Binding a FecR domain-containing protein from Flavobacteriaceae with a small three-helix protein

The target is a FecR protein domain-containing protein from Flavobacteriaceae, and the sequence used here may be one domain of it. The binder is a minibinder of 67 residues, folded as three helices joined by loops. Structures and binding outcomes alike are computed here; nothing has been measured in the laboratory.

Target sequence: MNKNIVILCLILCTACSKTMEINTNANFEAVVLPDGSQVYLNHDSTISYEEHFDPRTVSLSGEAFFIVVSDTSDFTVTTKHGTVKVLGTEFNVKTTSKQLAVDVKQGLVALKTEYETSKVKKGIKAIYKDGEQAVQHIKSNREYRKWIRSLKKEFRTLGNEVKPILNEIGSELEKAGEKIGNEFKN

Starting binder sequence: SEEKLKKVLIIVAKLRDSNQNIIAFQIWKALKQGRPILEQTLLSVKRFQTDEEIKQQLIDIIEEHNA

Folding the sequences together gives this model.
């Protein structure tokens, strides 16, 4: 038995990474990726990635809005119908059985399909329909804003629940500081 | 429970990082809905660059809720 083959197999096994998966079903999710990038997931969506996150790659089914941390390495979204590569961009990706759409809020996106690679600039929505050679480019309609508004409302609800706690915390910290100060004076 | 929810709100009031606030929001939402907190969320909390006491409080809340 060749010892080099055994050592190589052991090295490959220790390099394995756990696959993380999030499925939203009827819910919405806000996710922070290991590189600090933020992902907002619409209902009926699944995102997965390797835990070590190098390369920065996610697999997406459904719809997500990405806020990608700027870096020298690519950030890749893989879908059934193509790949989306960025370096530091805010953009929406929506997949169905028949389409892949990319709507760019900020930055530049490279969209690769079976037939072509095209660049998608800020303010442009690119639509690839399965089986069509050309990618359509239209003015961004920001359709993703509708469902993100509901998620933002949930964040506001949390903020409103925190406000009374801030007052309580401030009062308790003030009382603790006075007690400590009095004991040291004695 | 109401006690866990209050603990999360106290922690949110102390956090200053947008990403940490997103993770805290996930925890808060799951508690309110009675849903299990995802393993991804627990691993994200373990990566926090914040006070170790705050990090451990969140870990304890997650593990107790999912138990």
């Amino acid at each position: 038995m060749n010892k080099n083959i055994v050592i190589l197999c052991l090295i490959l096994c220790t390099a394995c990474s756990k696959t993380m998966e999030i499925n939203t079903n009827a819910n919405f999710e806000a996710v922070v990726l290991p590189d600090g990038s933020q992902v907002y997931l619409n209902h009926d969506s699944t995102i997965s990635y390797e835990e070590h996150f190098d390369p920065r790659t996610v697999s997406l089914s459904g719809e997500a809005f990405f806020i990608v941390v700027s870096d020298t390495s690519d950030f890749t979204v893989t879908t059934k119908h193509g790949t989306v590569k960025v370096l530091g961009t805010e953009f929406n990706v929506k997949t169905t059985s028949k389409q892949l759409a990319v709507d760019v809020k900020q930055g530049l996106v490279a969209l690769k399909t079976e037939y072509e690679t095209s660049k998608v600039k800020k303010g442009i929505k690119a639509i690839y329909k399965d089986g069509e050679q050309a990618v359509q480019h239209i003015k961004s309609n920001r359709e993703y804003r509708k469902w993100i508004r509901s998620l933002k409302k949930e964040f506001r609800t949390l903020g409103n629940e925190v406000k009374p706690i801030l007052n309580e915390i401030g009062s308790e910290l003030e009382k603790a500081g006075e007690k400590i100060g009095n004991e040291f004076k004695n | 429970s109401e006690e866990k929810l209050k603990k999360v709100l106290i922690i949110v009031a102390k956090l200053r990082d947008s990403n940490q606030n997103i993770i805290a929001f996930q925890i808060w939402k799951a508690l309110k809905q009675g849903r299990p907190i995802l393993e991804q969320t627990l691993l994200s909390v373990k990566r926090f660059q914040t006070d170790e006491e705050i990090k451990q409080q969140l870990i304890d809340i997650i593990e107790e809720h999912n138990a």

The site on the target has two parts. One is a set of strands near the start of the chain, running from about Met20 to Tyr49, with a greasy stretch at Ala30, Val31, Val32 and Leu33 and a negative charge at Glu29. The other is a helix from about Leu151 to Leu166, which offers nonpolar side chains such as Phe155, Leu158, Val162 and Ile165 alongside the acidic Glu154 and Glu161. Helix 1 of the binder lies against the target's helix, helix 2 touches both parts, and helix 3 sits over the strands. Each candidate below changes the working design, meaning the best one so far.

Problem: The first candidate carries one mutation, K4L, near the start of helix 1. It replaces a long, positively charged side chain with a nonpolar one. What happens to predicted binding?

Solution: Predicted affinity is higher, and K4L joins the working design. The contacts don't explain why, since neither Lys4 nor Leu4 has a steady contact with the target. Nearby, the binder's Leu9 trades contact with the target's Ile165 for Leu158, and Asn19 loses a hydrogen bond to the backbone of Gly36.

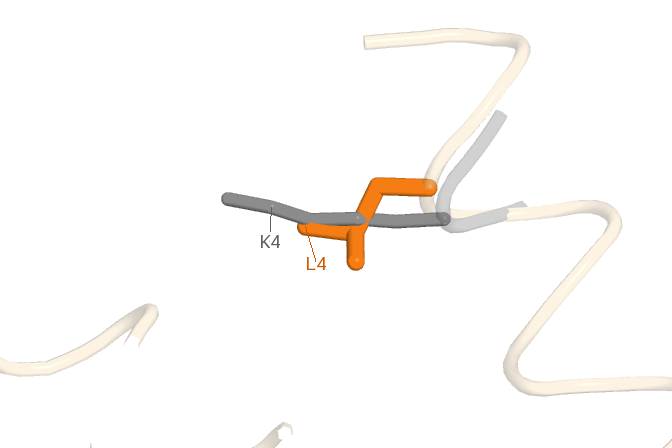
Close-up of K4L, with the old side chain in gray and the new one in orange; no target residue is close enough to be drawn. Each close-up shows one of several predicted models, with close polar atoms joined by dashes; the text follows the consensus of the predictions, so the two can differ.

Problem: N21L swaps a polar side chain for a nonpolar one of similar size in helix 2. Does the exchange pay?

Solution: The modelled interaction gets stronger, and N21L is carried forward. Asn21 hydrogen-bonds to the backbone of the target's Lys179 and to Glu183, and also rests against Ile180. Leu21 gives up both hydrogen bonds and keeps only Ile180. A likely reason is that a nonpolar side chain suits this nonpolar neighbor better than an amide does.

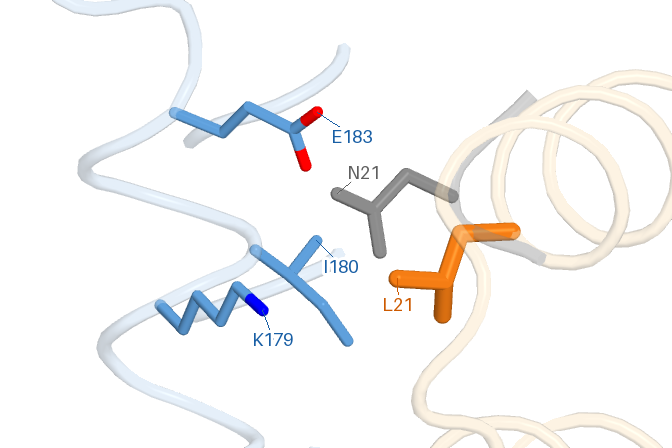
Close-up of N21L beside the target's Lys179, Ile180 and Glu183.

Problem: Three mutations arrive together: K7E and L9K in helix 1, and S18K at the start of helix 2. The first reverses a charge and the other two each add a positive one. What is their combined effect?

Solution: Predicted affinity is about the same, so the working design stays as it is. Residue 7 has no steady target contact before or after. Lys9 keeps Leu9's contacts with Glu161, Val162 and Ile165 and adds a salt bridge to Glu161. Lys18 gives up Ser18's hydrogen bond to Gln38, instead touching Ile180 and pairing with Glu183. The new charge pairs may be offset by losses elsewhere, but the mutations can't be judged separately.

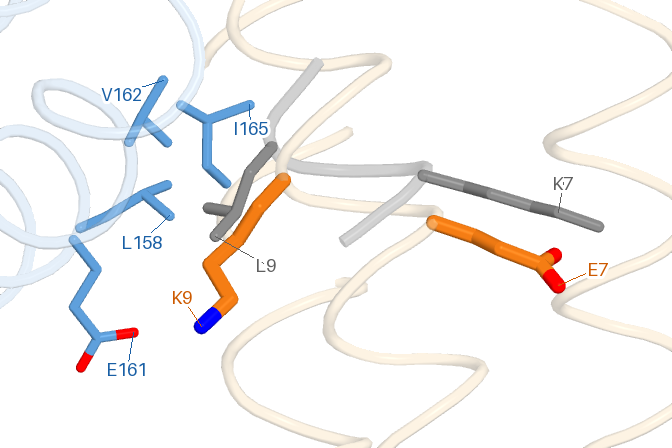
Close-up of L9K and K7E near the target's Leu158, Glu161, Val162 and Ile165.

Problem: A13Y puts a large aromatic ring where helix 1 has a small alanine. Is there a use for the extra bulk?

Solution: The candidate is predicted to bind more weakly, and Ala13 stays. Both Ala13 and Tyr13 touch the target's Leu166, so the ring adds no new partner of its own. The binder also shifts on the target, and contacts from Leu9, Ile10 and Val12 to Glu161, Ile165 and Leu158 are lost. The likely reason is size: the ring seems too big for this spot.

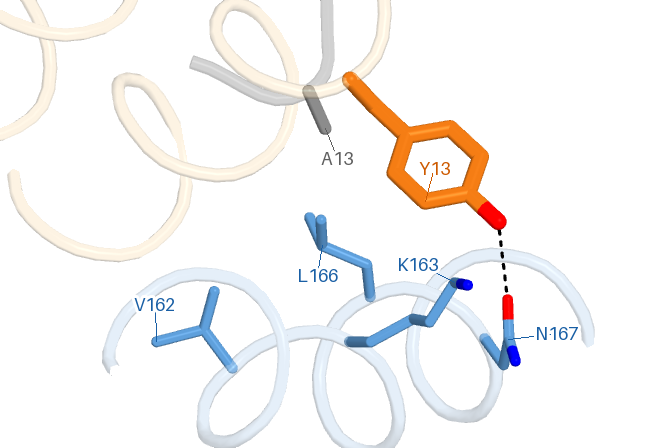
Close-up of A13Y with the target's Val162, Lys163, Leu166 and Asn167.

Problem: Now S18K and Q20E in helix 2 are combined with E39L in helix 3. Two mutations alter charge in helix 2, and the third removes one from helix 3. How does the set fare?

Solution: It is expected to hurt badly, and none of the three is kept. In the working design Ser18 hydrogen-bonds to Gln38, Glu39 forms a salt bridge with the target's Lys18, and Gln20 has no steady contact. The model doesn't settle on a reliable placement for this candidate, so its new contacts can't be read and the blame can't be assigned.

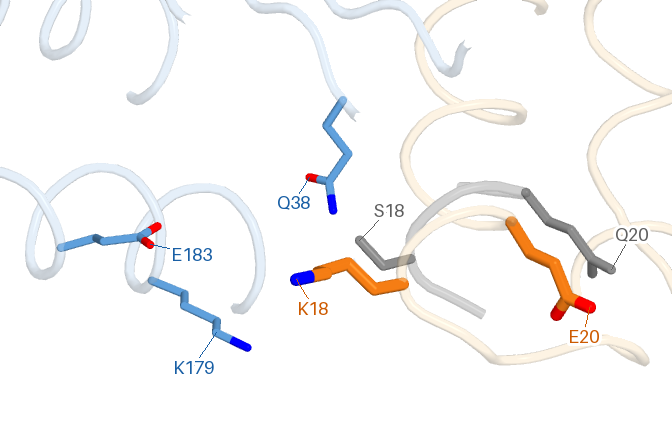
Close-up of S18K and Q20E near the target's Gln38, Lys179 and Glu183.

Problem: L9Y in helix 1 comes with R16K in the following loop and Q20E in helix 2. Can an aromatic ring take over from leucine in this company?

Solution: Predicted affinity is much lower, and the working design is unchanged. Leu9 touches Glu161, Val162 and Ile165, whereas Tyr9 reaches Val162, Ile169 and Leu173, further along the target's helix. Lys16 gains a hydrogen bond from its own backbone to Lys179, and residue 20 still has no steady contact. The whole binder has moved, which probably matters more than any single contact, but what moves it is not isolated.

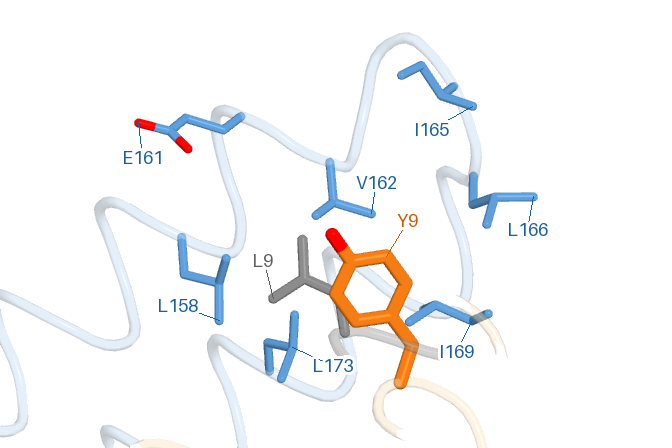
Close-up of L9Y along the target's Leu158, Glu161, Val162, Ile165, Leu166, Ile169 and Leu173.

Problem: Helix 3 receives E39Y, Q40M and R47F at once, exchanging two charged side chains and a polar one for larger or greasier ones. Do the strands welcome them?

Solution: This candidate is predicted to bind far more weakly, and it is dropped. Tyr39 touches Met20 but loses Glu39's salt bridge to Lys18. Met40 gains nonpolar contacts, yet loses Gln40's hydrogen bonds to Tyr49 and to the backbone of Val32. Phe47 touches Val32 and Leu33 as well as Pro34, the only contact Arg47 had. The lost polar contacts may outweigh the added grease, though the binder also shifts and the three mutations can't be told apart.

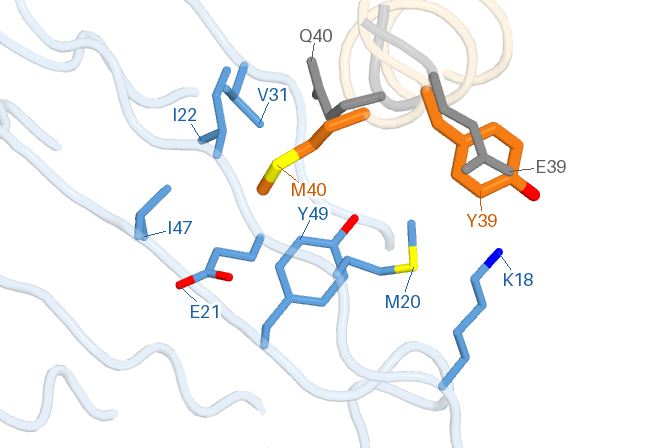
Close-up of Q40M and E39Y around the target's Lys18, Met20, Glu21, Ile22, Val31, Ile47 and Tyr49.

Problem: Q26E is a small change in helix 2, nearly identical in shape but adding a negative charge. Does the charge matter?

Solution: The modelled interaction gets weaker, and Gln26 stays. Both side chains hydrogen-bond to the backbone of Ala30 and touch that residue. The difference is that Glu26 sits close to the target's Glu29, and two negative charges repel, which is the probable cause.

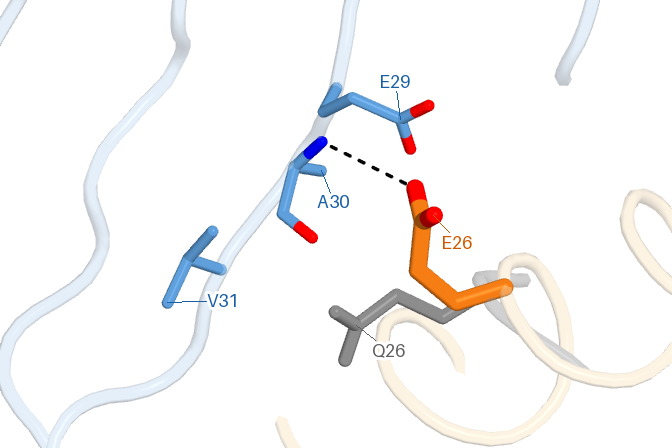
Close-up of Q26E with the target's Glu29, Ala30 and Val31.

Problem: L9K in helix 1 is joined by Q49M and D51N, both in the loop after helix 3. What does this combination do?

Solution: Predicted affinity is higher, and all three mutations enter the working design. Lys9 keeps Leu9's contacts with Glu161, Val162 and Ile165 and adds a salt bridge to Glu161. Residues 49 and 51 have no steady target contact before or after, but the neighboring Phe48 now touches Val32, Leu33 and Pro34. Either change could underlie the gain, and nothing here separates them.

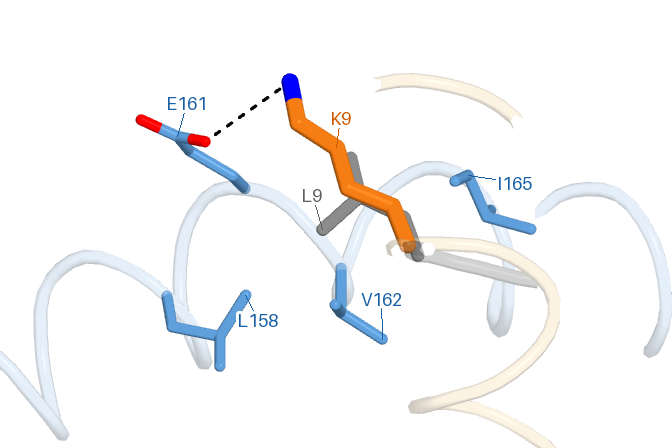
Close-up of L9K with the target's Leu158, Glu161, Val162 and Ile165.

Problem: W28Y trades the largest aromatic side chain for a smaller one in helix 2. How much of the tryptophan is needed?

Solution: Predicted affinity barely changes, and Trp28 remains. Trp28 touches Thr157, Leu158 and Glu161 and hydrogen-bonds to Glu161. Tyr28 keeps the contact with Leu158 and the hydrogen bond but no longer touches Thr157. Those shared features may be enough to hold the prediction level.

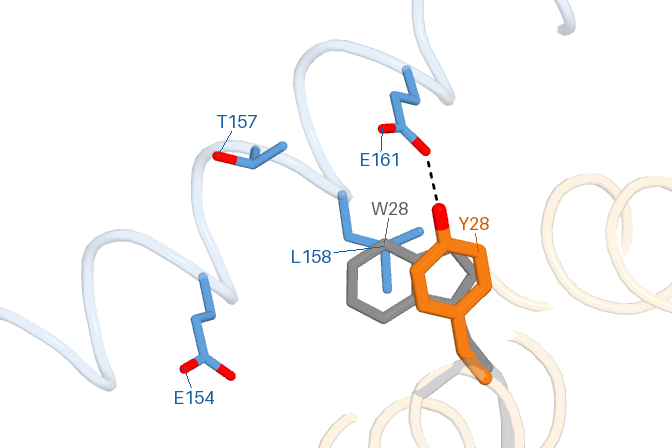
Close-up of W28Y with the target's Glu154, Thr157, Leu158 and Glu161.

Problem: I22E places a charged side chain at a nonpolar position in helix 2. Can the site accommodate it?

Solution: It is expected to hurt severely, and Ile22 is retained. Ile22 touches Ala30, Val31, Val32, Gln38 and Phe155, linking both parts of the site. Glu22 touches only Val32. A charge is costly to bury among nonpolar side chains, which is the likely reason.

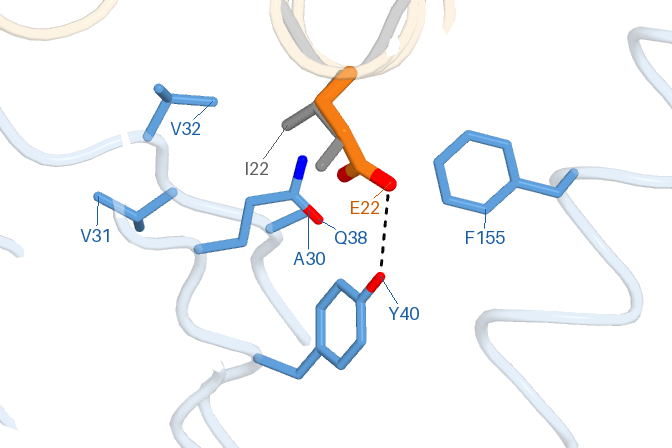
Close-up of I22E among the target's Ala30, Val31, Val32, Gln38, Tyr40 and Phe155.

Problem: L38I, in the loop before helix 3, keeps the same atoms but moves the branch point. Does the shape count?

Solution: The two versions are predicted to bind about equally well, and Leu38 stays. Leu38 rests against the target's Ile22, while Ile38 makes only marginal contact with Ile22 and Glu21. This contact probably contributes little.

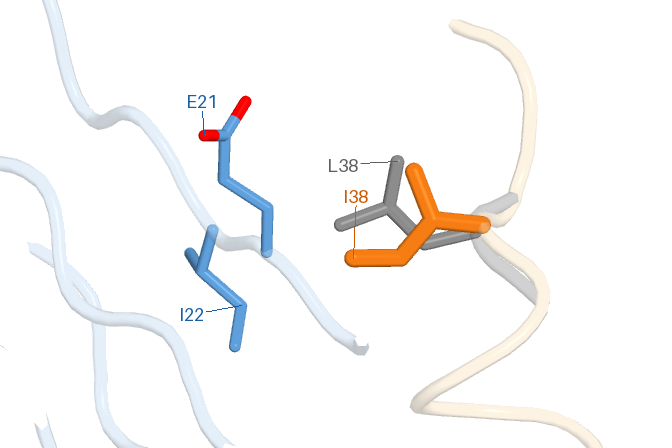
Close-up of L38I with the target's Glu21 and Ile22.

Problem: L5K in helix 1, S18K in helix 2 and L38S in the loop before helix 3 replace two leucines and a serine with polar or charged residues. What is the net effect?

Solution: There is no clear change in predicted affinity, and the working design stands. Residue 5 has no steady target contact either way. Lys18 keeps the hydrogen bond to Gln38 and also lies against it, while Ser38 loses Leu38's contact with Ile22. The gains and losses may simply balance, but the set doesn't show what each mutation does.

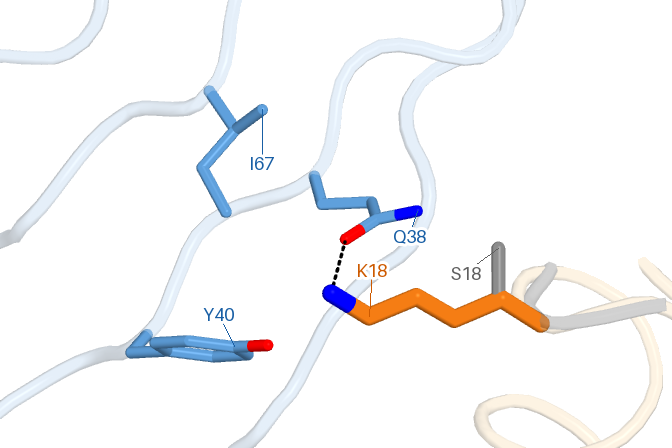
Close-up of S18K with the target's Gln38, Tyr40 and Ile67.

Problem: R35L removes a positive charge from the loop between helices 2 and 3. Is a nonpolar side chain an acceptable substitute?

Solution: Predicted affinity falls steeply, and Arg35 is kept. Arg35 forms a salt bridge with the target's Glu29, but Leu35 has no steady contact. The binder also shifts, losing contacts from Val12, Ser18 and Asn19. Leucine can't pair with a negative charge, so the missing salt bridge is the likeliest cause.

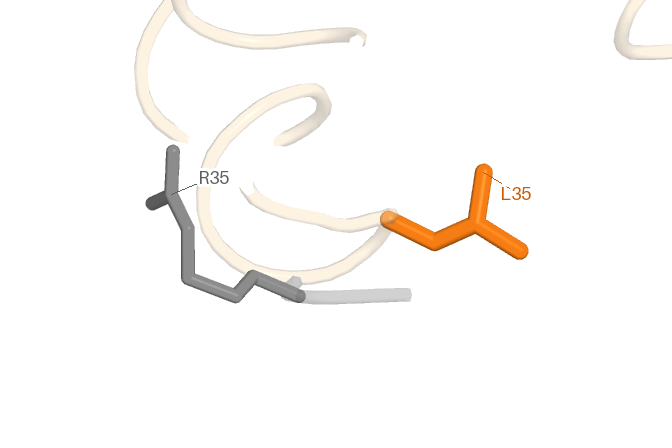
Close-up of R35L, with the old binder laid onto the new pose; no target residue is close enough to be drawn.

Problem: E39R reverses the charge at a position in helix 3. Does the sign of the charge decide the result?

Solution: Predicted binding holds steady, and Glu39 remains. Glu39 pairs with the target's Lys18, while Arg39 pairs with Glu51 instead. With charges of both signs nearby, one salt bridge seems to stand in for the other.

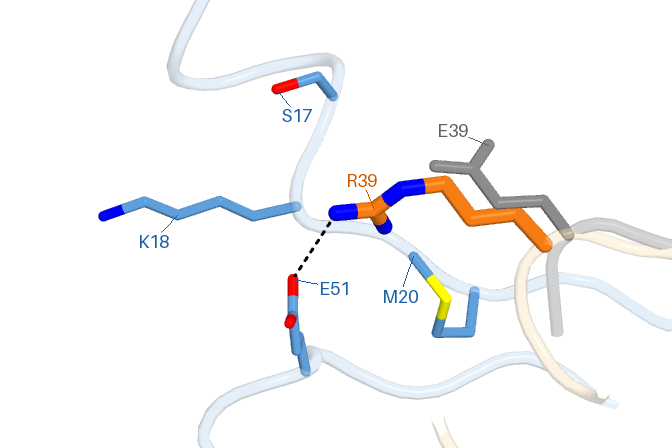
Close-up of E39R with the target's Ser17, Lys18, Met20 and Glu51.

Problem: K9Y replaces the lysine now at position 9 with an aromatic residue, this time on its own. Is the charge essential?

Solution: The change is predicted to make little difference, and Lys9 stays. Tyr9 loses the salt bridge to Glu161 but still touches Glu161, Val162 and Ile165, and adds Leu158. Extra nonpolar contact may make up for the lost charge pair.

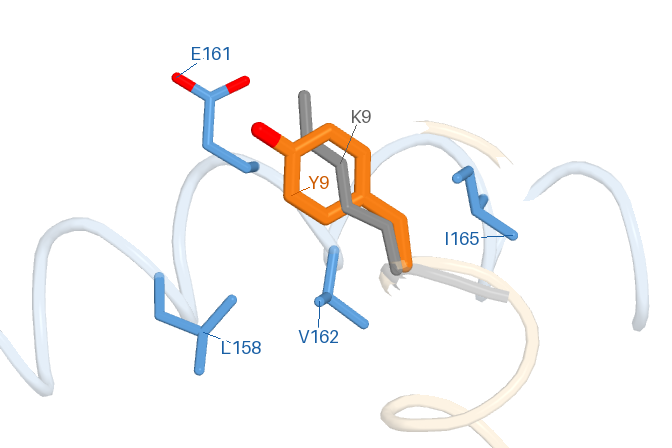
Close-up of K9Y with the target's Leu158, Glu161, Val162 and Ile165.

The best design overall is therefore the one carrying K4L + N21L + L9K + Q49M + D51N. It is predicted to bind far more tightly than the starting binder.

Final binder sequence: SEELLKKVKIIVAKLRDSNQLIIAFQIWKALKQGRPILEQTLLSVKRFMTNEEIKQQLIDIIEEHNA

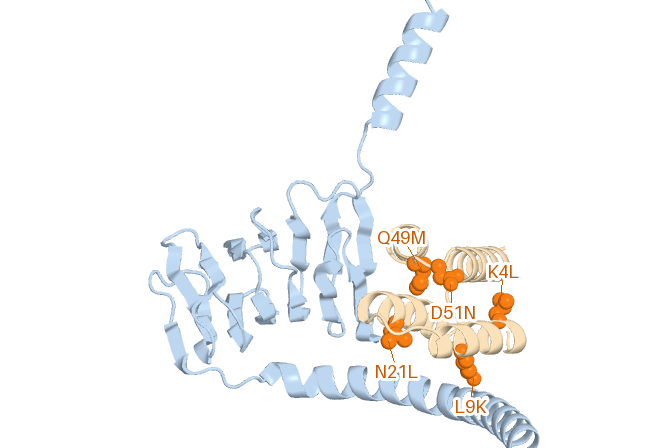
The whole final complex, with the target in pale blue, the binder in pale orange, and the side chains that differ from the start as orange spheres.

What does this target want from a binder? The predictions favor a nonpolar core in helix 2, centered on Ile22, which meets the strands and Phe155 together; a charge there is strongly disfavored. Leu21 beside Ile180 is also favored over asparagine. At position 28 an aromatic residue that touches Leu158 and hydrogen-bonds to Glu161 is enough, whether tryptophan or tyrosine.

Around Glu29, the predictions favor a positive or neutral partner. Arg35 should keep its salt bridge, and Gln26 should stay uncharged. Position 39 accepts either sign of charge, because Lys18 and Glu51 are both within reach. Leucine and tyrosine there appear only in combinations that fail, so their own effect is unknown, as is that of replacing Gln40 or Arg47.

On helix 1, position 13 should stay small. Position 9 is more forgiving: lysine and tyrosine are predicted to perform alike in the later working design, although tyrosine also appears in a failed combination. Position 38 tolerates isoleucine, and serine in a mixed set, so it seems to matter little. Finally, K4L is favored without a visible contact to explain it, and the shares of L9K, Q49M and D51N in their joint gain remain open.